An arginine on a helix of the target, a cyclase from Flavobacteriaceae, stood at the centre of the site, where all three binding loops (CDRs) of a nanobody and part of its framework converged. Every structure and effect described here was computed, not measured.

Target sequence: MAVVIVKHKVENYKKWEGFYNDDVQRRQNAGLKEIVHGRNVDSPNEVYLIFETDDAMKAREFLRDPELKEVMDEAGVLDKPEMIILEK

Starting nanobody: QVQLVQSGGGLVQAGGSLRLSCAASVRLDSIDFMGWYRQAPGKQRELVADISSDGNALYADSGKGRFTISRDNAKNTVYLQMNRLKPEDTAVYYCHALRWGKPLDEAWGQGTQVTVSS

The predicted pose of the binder on its target:
């Protein structure tokens, strides 16, 4: 069991959330189950995503997929995401 | 653009060892994801080892306990040490690097054949 944390800034949260909600199949195929996603109350365009997974390598393969970068750019992600995998 | 040059590989008997090398054209600490894939005849390419910028490694079950990925920042080189090799490890091994940016900078090494005879 591992936990995946992604943090990034977005141009527009509602636009980003729409793309995120539409991309659920890609995450499910990668074995990622969402625990929570949300925005920083002190910086509302800063988004945190937290997932759990049974396969850290499969999660890493998802995170390093160039196609994910393309989806993030289309969704309006502005910066280099922080991507952390925690082993329990 | 990141460029990757691989070395190592070859023919080895089962139970033997090989070390693969992958030299990068940029500093390793500027690369966000670096690791090794392999592709056996008739199979999909699979990620077998991944190393983070801080040196932490993840391994696929197929090589866990036998493969060790490491990095030498001074030489801008990543290594895959493969021990107790099995015929099932026969494949072309590819180094892969991804540097997050605009534009995204993705690179593959040229590939190196590893053949494990029984």
């Amino acid at each position: 069991m591992a936990v995946v944390i992604v943090k990034h800034k977005v141009e527009n949260y509602k636009k980003w959330e729409g793309f995120y909600n539409d991309d659920v199949q890609r995450r499910q195929n990668a074995g990622l189950k969402e625990i929570v996603h949300g925005r920083n109350v002190d910086s509302p365009n800063e988004v945190y995503l937290i997932f759990e997974t049974d396969d850290a390598m499969k999660a890493r393969e998802f995170l390093r997929d160039p196609e994910l970068k393309e989806v993030m750019d289309e969704a309006g992600v502005l910066d280099k995401p922080e991507m952390i995998i925690l082993e329990k | 653009q990141v460029q990757l040059v691989q070395s190592g590989g070859g023919l080895v008997q089962a139970g033997g060892s090989l070390r693969l090398s992958c030299a990068a054209s940029v500093r390793l600490d500027s690369i966000d994801f670096m690791g090794w894939y392999r592709q056996a005849p008739g199979k999909q390419r699979e990620l077998v080892a991944d190393i983070s910028s801080d040196g932490n490694a993840l391994y696929a079950d197929s090589g866990k306990g036998r493969f060790t990925i490491s990095r030498d920042n001074a030489k801008n080189t990543v290594y895959l040490q493969m021990n107790r090799l099995k015929p099932e490890d026969t494949a072309v091994y590819y180094c892969h690097a991804l540097r997050w940016g605009k534009p995204l900078d993705e690179a593959w090494g040229q590939g190196t054949q590893v053949t494990v005879s029984s």

That arginine, Arg64, and the nearby target Arg60 formed salt bridges with binder Asp50. Further along, binder Trp100, Gly101 and Leu104 gathered around target Lys69. Each step altered the baseline, the best design so far.

The first step, L104D, compromised predicted affinity for the target. In CDR3, Leu104 had rested against target Pro66 and Lys69. Aspartate formed a salt bridge with the lysine but left the proline, and binder Tyr37 lost its hydrogen bond to target Arg64. The ion pair apparently did not repay the lost nonpolar contact.

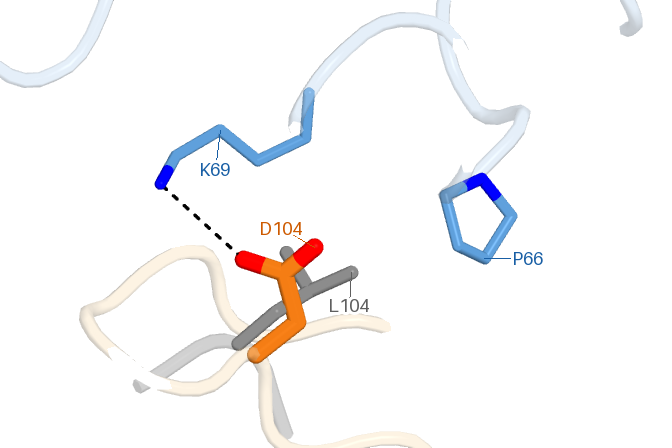
L104D is shown beside target Pro66 and Lys69, with the old side chain gray, the new one orange and target residues blue. Throughout, dashed lines are the polar contacts of just the one model drawn; some don't hold up in repeat predictions, and the text doesn't count them.

With N56S+L98Y applied, predicted binding was enhanced, and the pair entered the baseline. In CDR2, Asn56 had lacked a stable partner, whereas serine hydrogen-bonded to target Arg60 through both backbone and side chain. In CDR3, Tyr98 lay against target Arg64 as leucine had, and Lys102 gained a hydrogen bond to the backbone of target Val77. Either substitution could have been responsible.

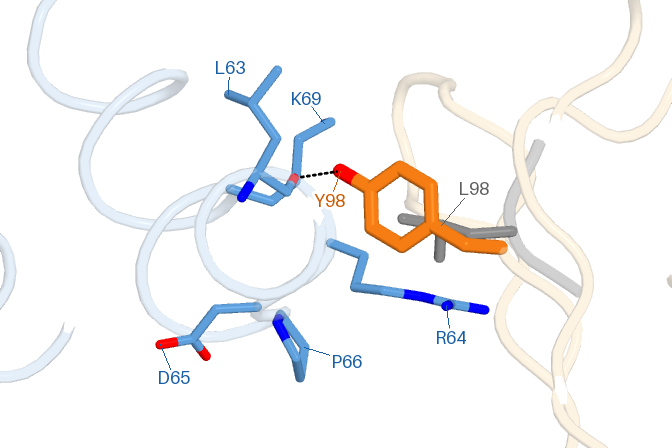
L98Y is shown with target Leu63, Arg64, Asp65, Pro66 and Lys69.

In silico, the M34E+D50Q variant's affinity fell far below the baseline. Met34 in CDR1 had only grazed target Arg64, while Asp50 in CDR2 had paired with both arginines. The variant could not be placed reliably on the target. Neutralizing Asp50 was a plausible cause, but its effect was not separated from that of Glu34.

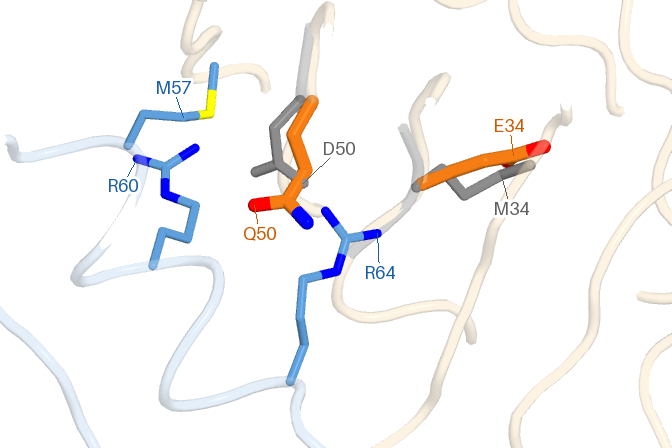
M34E+D50Q is laid onto the earlier pose, near target Met57, Arg60 and Arg64.

The S56R+Y98F substitutions weakened modelled affinity. Binder Arg56 gave up serine's hydrogen bonds and scarcely reached target Arg60. Binder Phe98 still covered target Arg64 without the hydroxyl, but CDR3 lost its contacts with target Val77 and Asp79. The cost could have arisen in either loop.

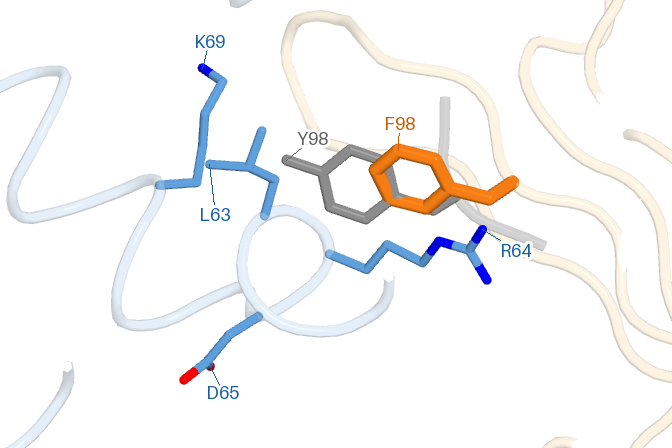
Y98F is shown with target Leu63, Arg64, Asp65 and Lys69.

With H96D in place, binding was predicted to strengthen, and the substitution was kept. Histidine in CDR3 had hydrogen-bonded to target Arg64, and aspartate made this a salt bridge. Binder Tyr37 also settled against target Glu61. Matching the arginine's charge seemingly outweighed the loss of the hydrogen bonds between binder Ser56 and target Arg60.

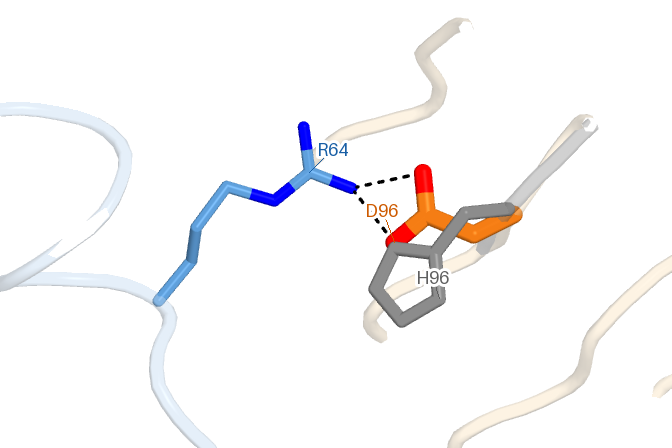
H96D is shown beside target Arg64.

The L104Q variant's computed affinity declined steeply from the baseline. Glutamine stayed against target Pro66 and hydrogen-bonded to Glu70, but left Lys69. Binder Gly101 and Lys102 lost their hydrogen bonds to the target, suggesting that a polar side chain here reseated CDR3 less favorably, despite new contacts elsewhere in the loop.

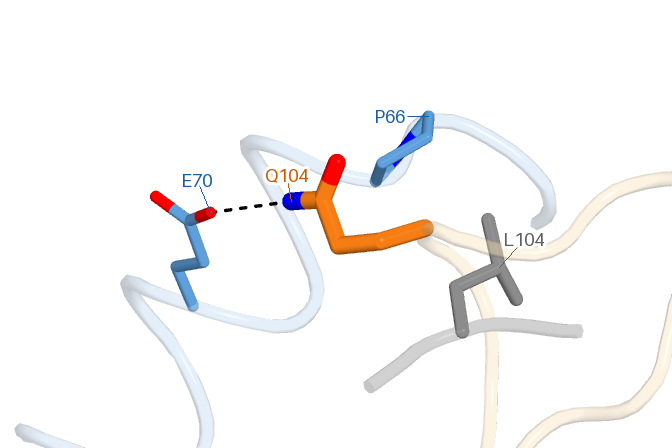
L104Q is shown near target Pro66 and Glu70, with the old binder laid onto the new pose.

The M34E substitution, now alone, severely compromised predicted affinity. Like methionine, glutamate made only glancing contact with target Arg64, and the small shifts around target Glu61 did not explain the result. This position usually points into a nanobody's core, where a charge may have disturbed the fold.

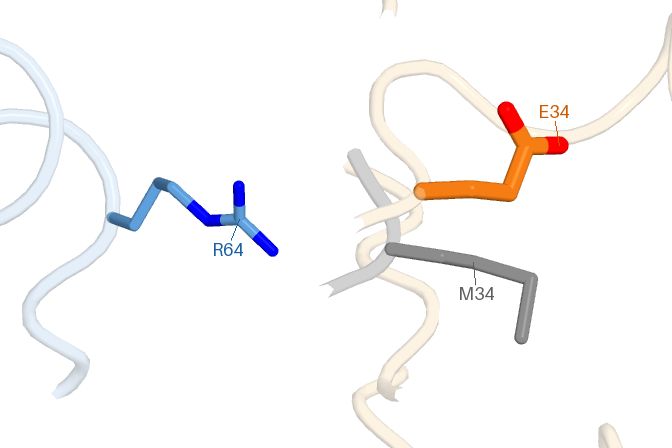
M34E is shown with target Arg64.

With E106D applied, expected binding was greatly reduced. Glu106 in CDR3 had leaned on target Pro66, but aspartate, one methylene shorter, found no lasting contact. Binder Phe33, Tyr37 and Leu58 also lost some packing. Since the charge was unchanged, reach was probably what mattered.

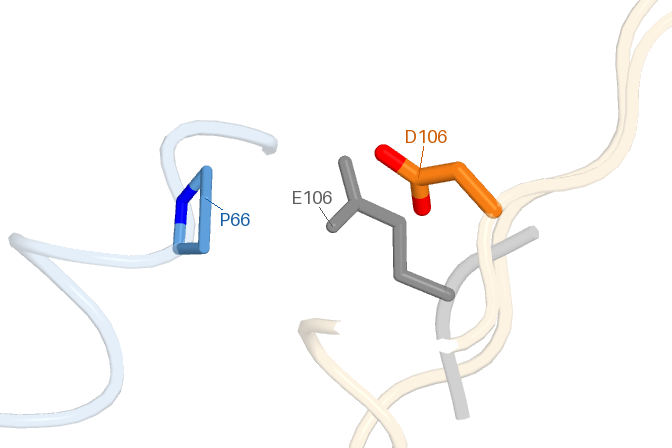
E106D is shown with target Pro66.

Tried again on the newer baseline, L104D sharply lowered computed affinity. The leucine's packing against target Pro66 and Lys69 disappeared, and this time aspartate lay near target Glu70 with no salt bridge. Binder Gly101 also lost its hydrogen bond. Repulsion between the acids may have compounded the loss of nonpolar surface.

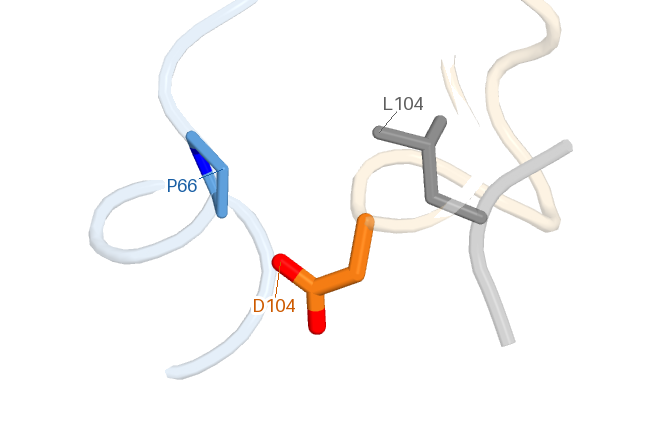
L104D is shown near target Pro66, with the old binder laid onto the new pose.

The D50E substitution cut predicted affinity heavily. Glutamate retained the salt bridges to target Arg60 and Arg64, so charge pairing did not explain the decline. Binder Leu58 parted from target Ala56, however, and binder Lys102 from target Val77. Accommodating the longer acid may have displaced other parts of the interface.

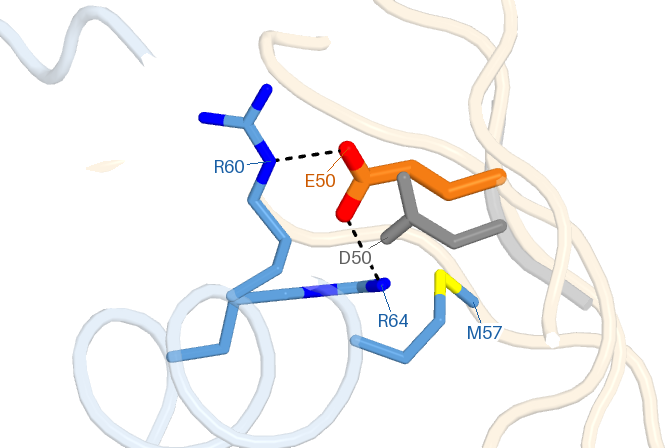
D50E is shown with target Met57, Arg60 and Arg64.

With Y98K+K102R applied, modelled binding was reduced. Binder Lys98 still contacted target Arg64 and also reached Pro66, but put a positive charge beside the arginine. Binder Arg102 abandoned lysine's contacts with target Asp73 and Val77 and merely brushed Pro66. Both repulsion and lost anchoring could have contributed.

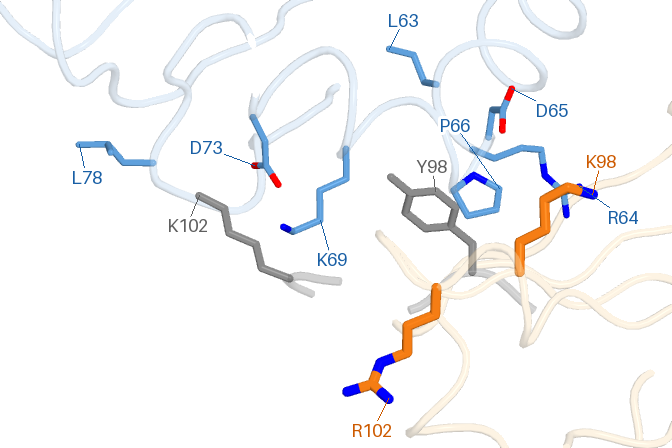
Y98K+K102R is shown with target residues including Arg64, Pro66, Lys69 and Asp73.

In silico, the D32K+G35Q variant's affinity dropped far beneath the baseline. In CDR1, Asp32 had formed a salt bridge with target Lys80, and Gly35 had hardly met target Arg64. No dependable arrangement of the complex emerged. Charge reversal at the first position and crowding at the second were both possible causes.

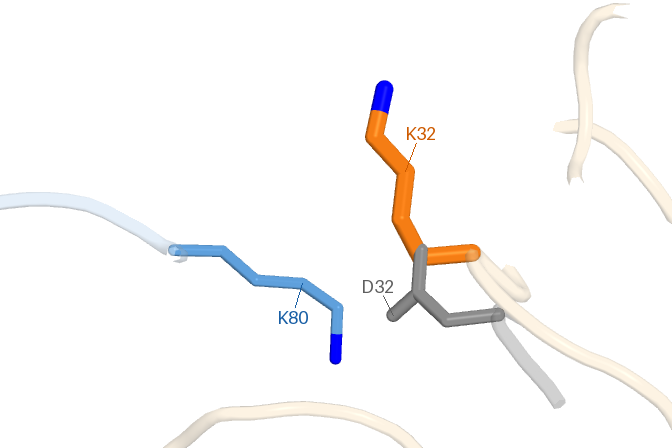
D32K is shown with target Lys80.

The Y59D substitution diminished predicted affinity. Both residues at this CDR2 position made only marginal contact with target Met57, and the binder even gained packing elsewhere. The contacts left the decline unexplained.

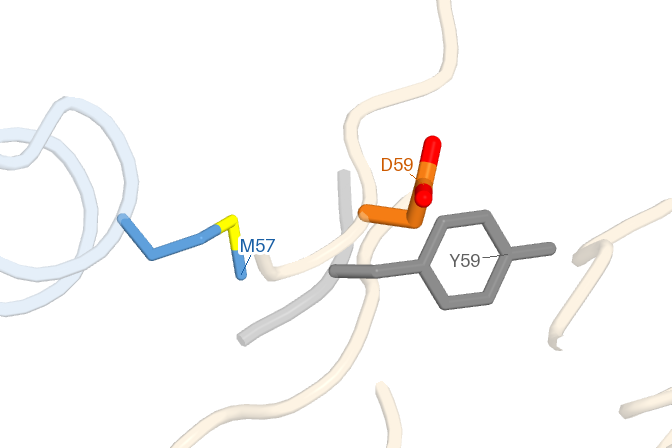
Y59D is shown with target Met57.

With G101Q in place, binding was predicted to be much weaker. The backbone of Gly101 in CDR3 had hydrogen-bonded to target Lys69, whereas glutamine held no consistent contact. Its neighbors Trp100 and Lys102 let go of target Asp79 and Val77, respectively. Glycine permits backbone angles that other residues resist, and the loop may have depended on them.

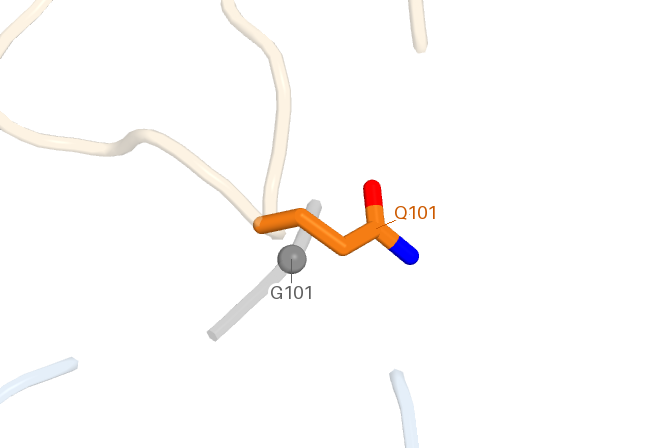
G101Q is shown with no target residue close enough to be drawn.

The S52T+S53R variant's computed affinity improved over the baseline, and both substitutions were carried forward. Neither CDR2 serine had engaged the target steadily. Thr52 now just reached target Arg60, while Arg53 sat near target Lys80, a pairing that would ordinarily repel. These contacts did not account for the gain or assign it to either substitution.

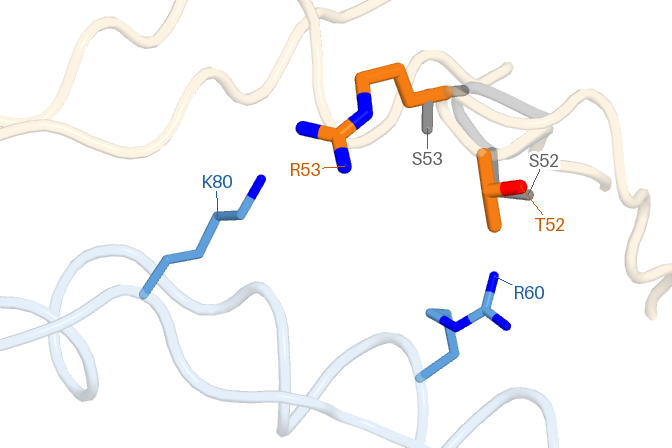
S52T+S53R is shown with target Arg60 and Lys80.

The E106F substitution boosted predicted affinity and joined the baseline. Phenylalanine lay against target Pro66 as glutamate had, although binder Lys102 lost its packing with target Asp73. Aromatic faces associate well with proline rings. Together with E106D, this suggested that the position rewarded reach and nonpolar surface and had no need of an acid.

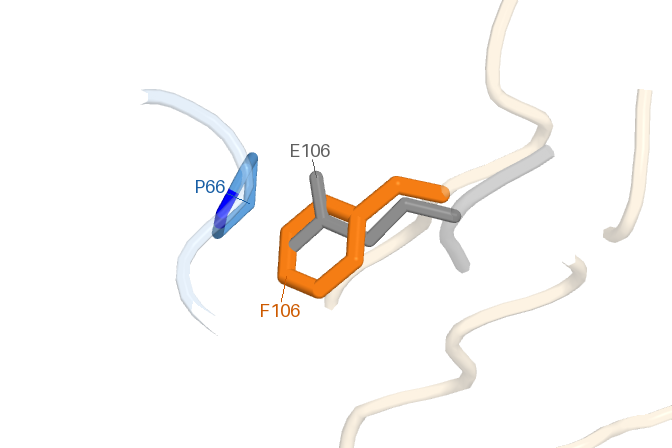
E106F is shown beside target Pro66.

With the reversion D96H applied, modelled binding was greatly reduced. Histidine touched and hydrogen-bonded to target Arg64, but the salt bridge was gone, and the binder's framework residues Leu47 and Ala60 lost some packing. Changes in both directions thus pointed to the value of a negative charge here.

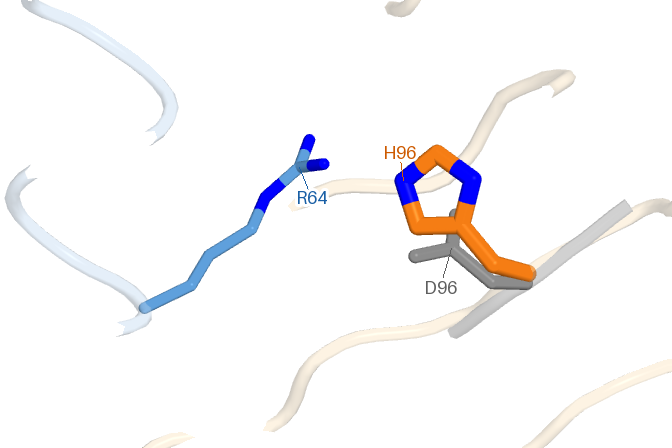
D96H is shown near target Arg64, with the old binder laid onto the new pose.

The best design carried S52T+S53R+N56S+H96D+L98Y+E106F and was predicted to bind far better than the starting nanobody, through a confidently modelled interface.

Final sequence: QVQLVQSGGGLVQAGGSLRLSCAASVRLDSIDFMGWYRQAPGKQRELVADITRDGSALYADSGKGRFTISRDNAKNTVYLQMNRLKPEDTAVYYCDAYRWGKPLDFAWGQGTQVTVSS

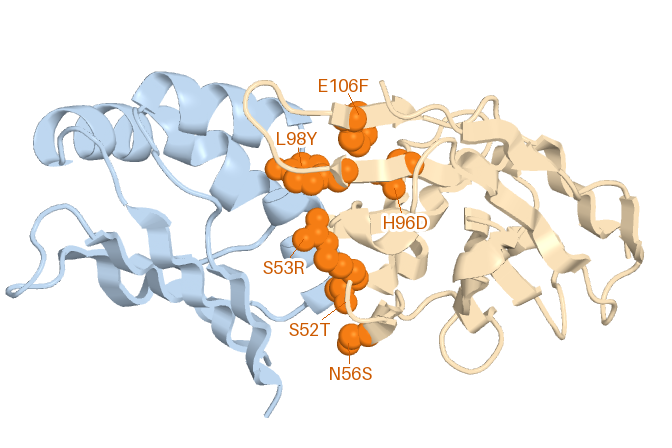
The whole final complex is shown with the target pale blue, the binder pale orange and the side chains that differ from the start as orange spheres.

The predictions favored a binder that met the target's arginines with short acids: Asp50 against Arg60 and Arg64, and Asp96 against Arg64. Binder Phe33, Leu47, Leu58 and Tyr98 supplied the surrounding packing, and Asp32 paired with target Lys80, though none of these was varied alone. Around target Pro66 and Lys69, the preference was for nonpolar side chains, leucine at binder position 104 and phenylalanine at 106. Glycine was favored at 101, in a loop where Trp100 lay against the target and Lys102 hydrogen-bonded to its backbone.

The predictions disfavored aspartate or glutamine at binder position 104, glutamine at 101, and acids at 34 and 59, even though those two scarcely met the target. Lysine at 32 or 98 was suspect, on the evidence of paired substitutions only. Preserving charge was no guarantee, since an acid one methylene longer at 50, or one shorter at 106, carried a large predicted cost.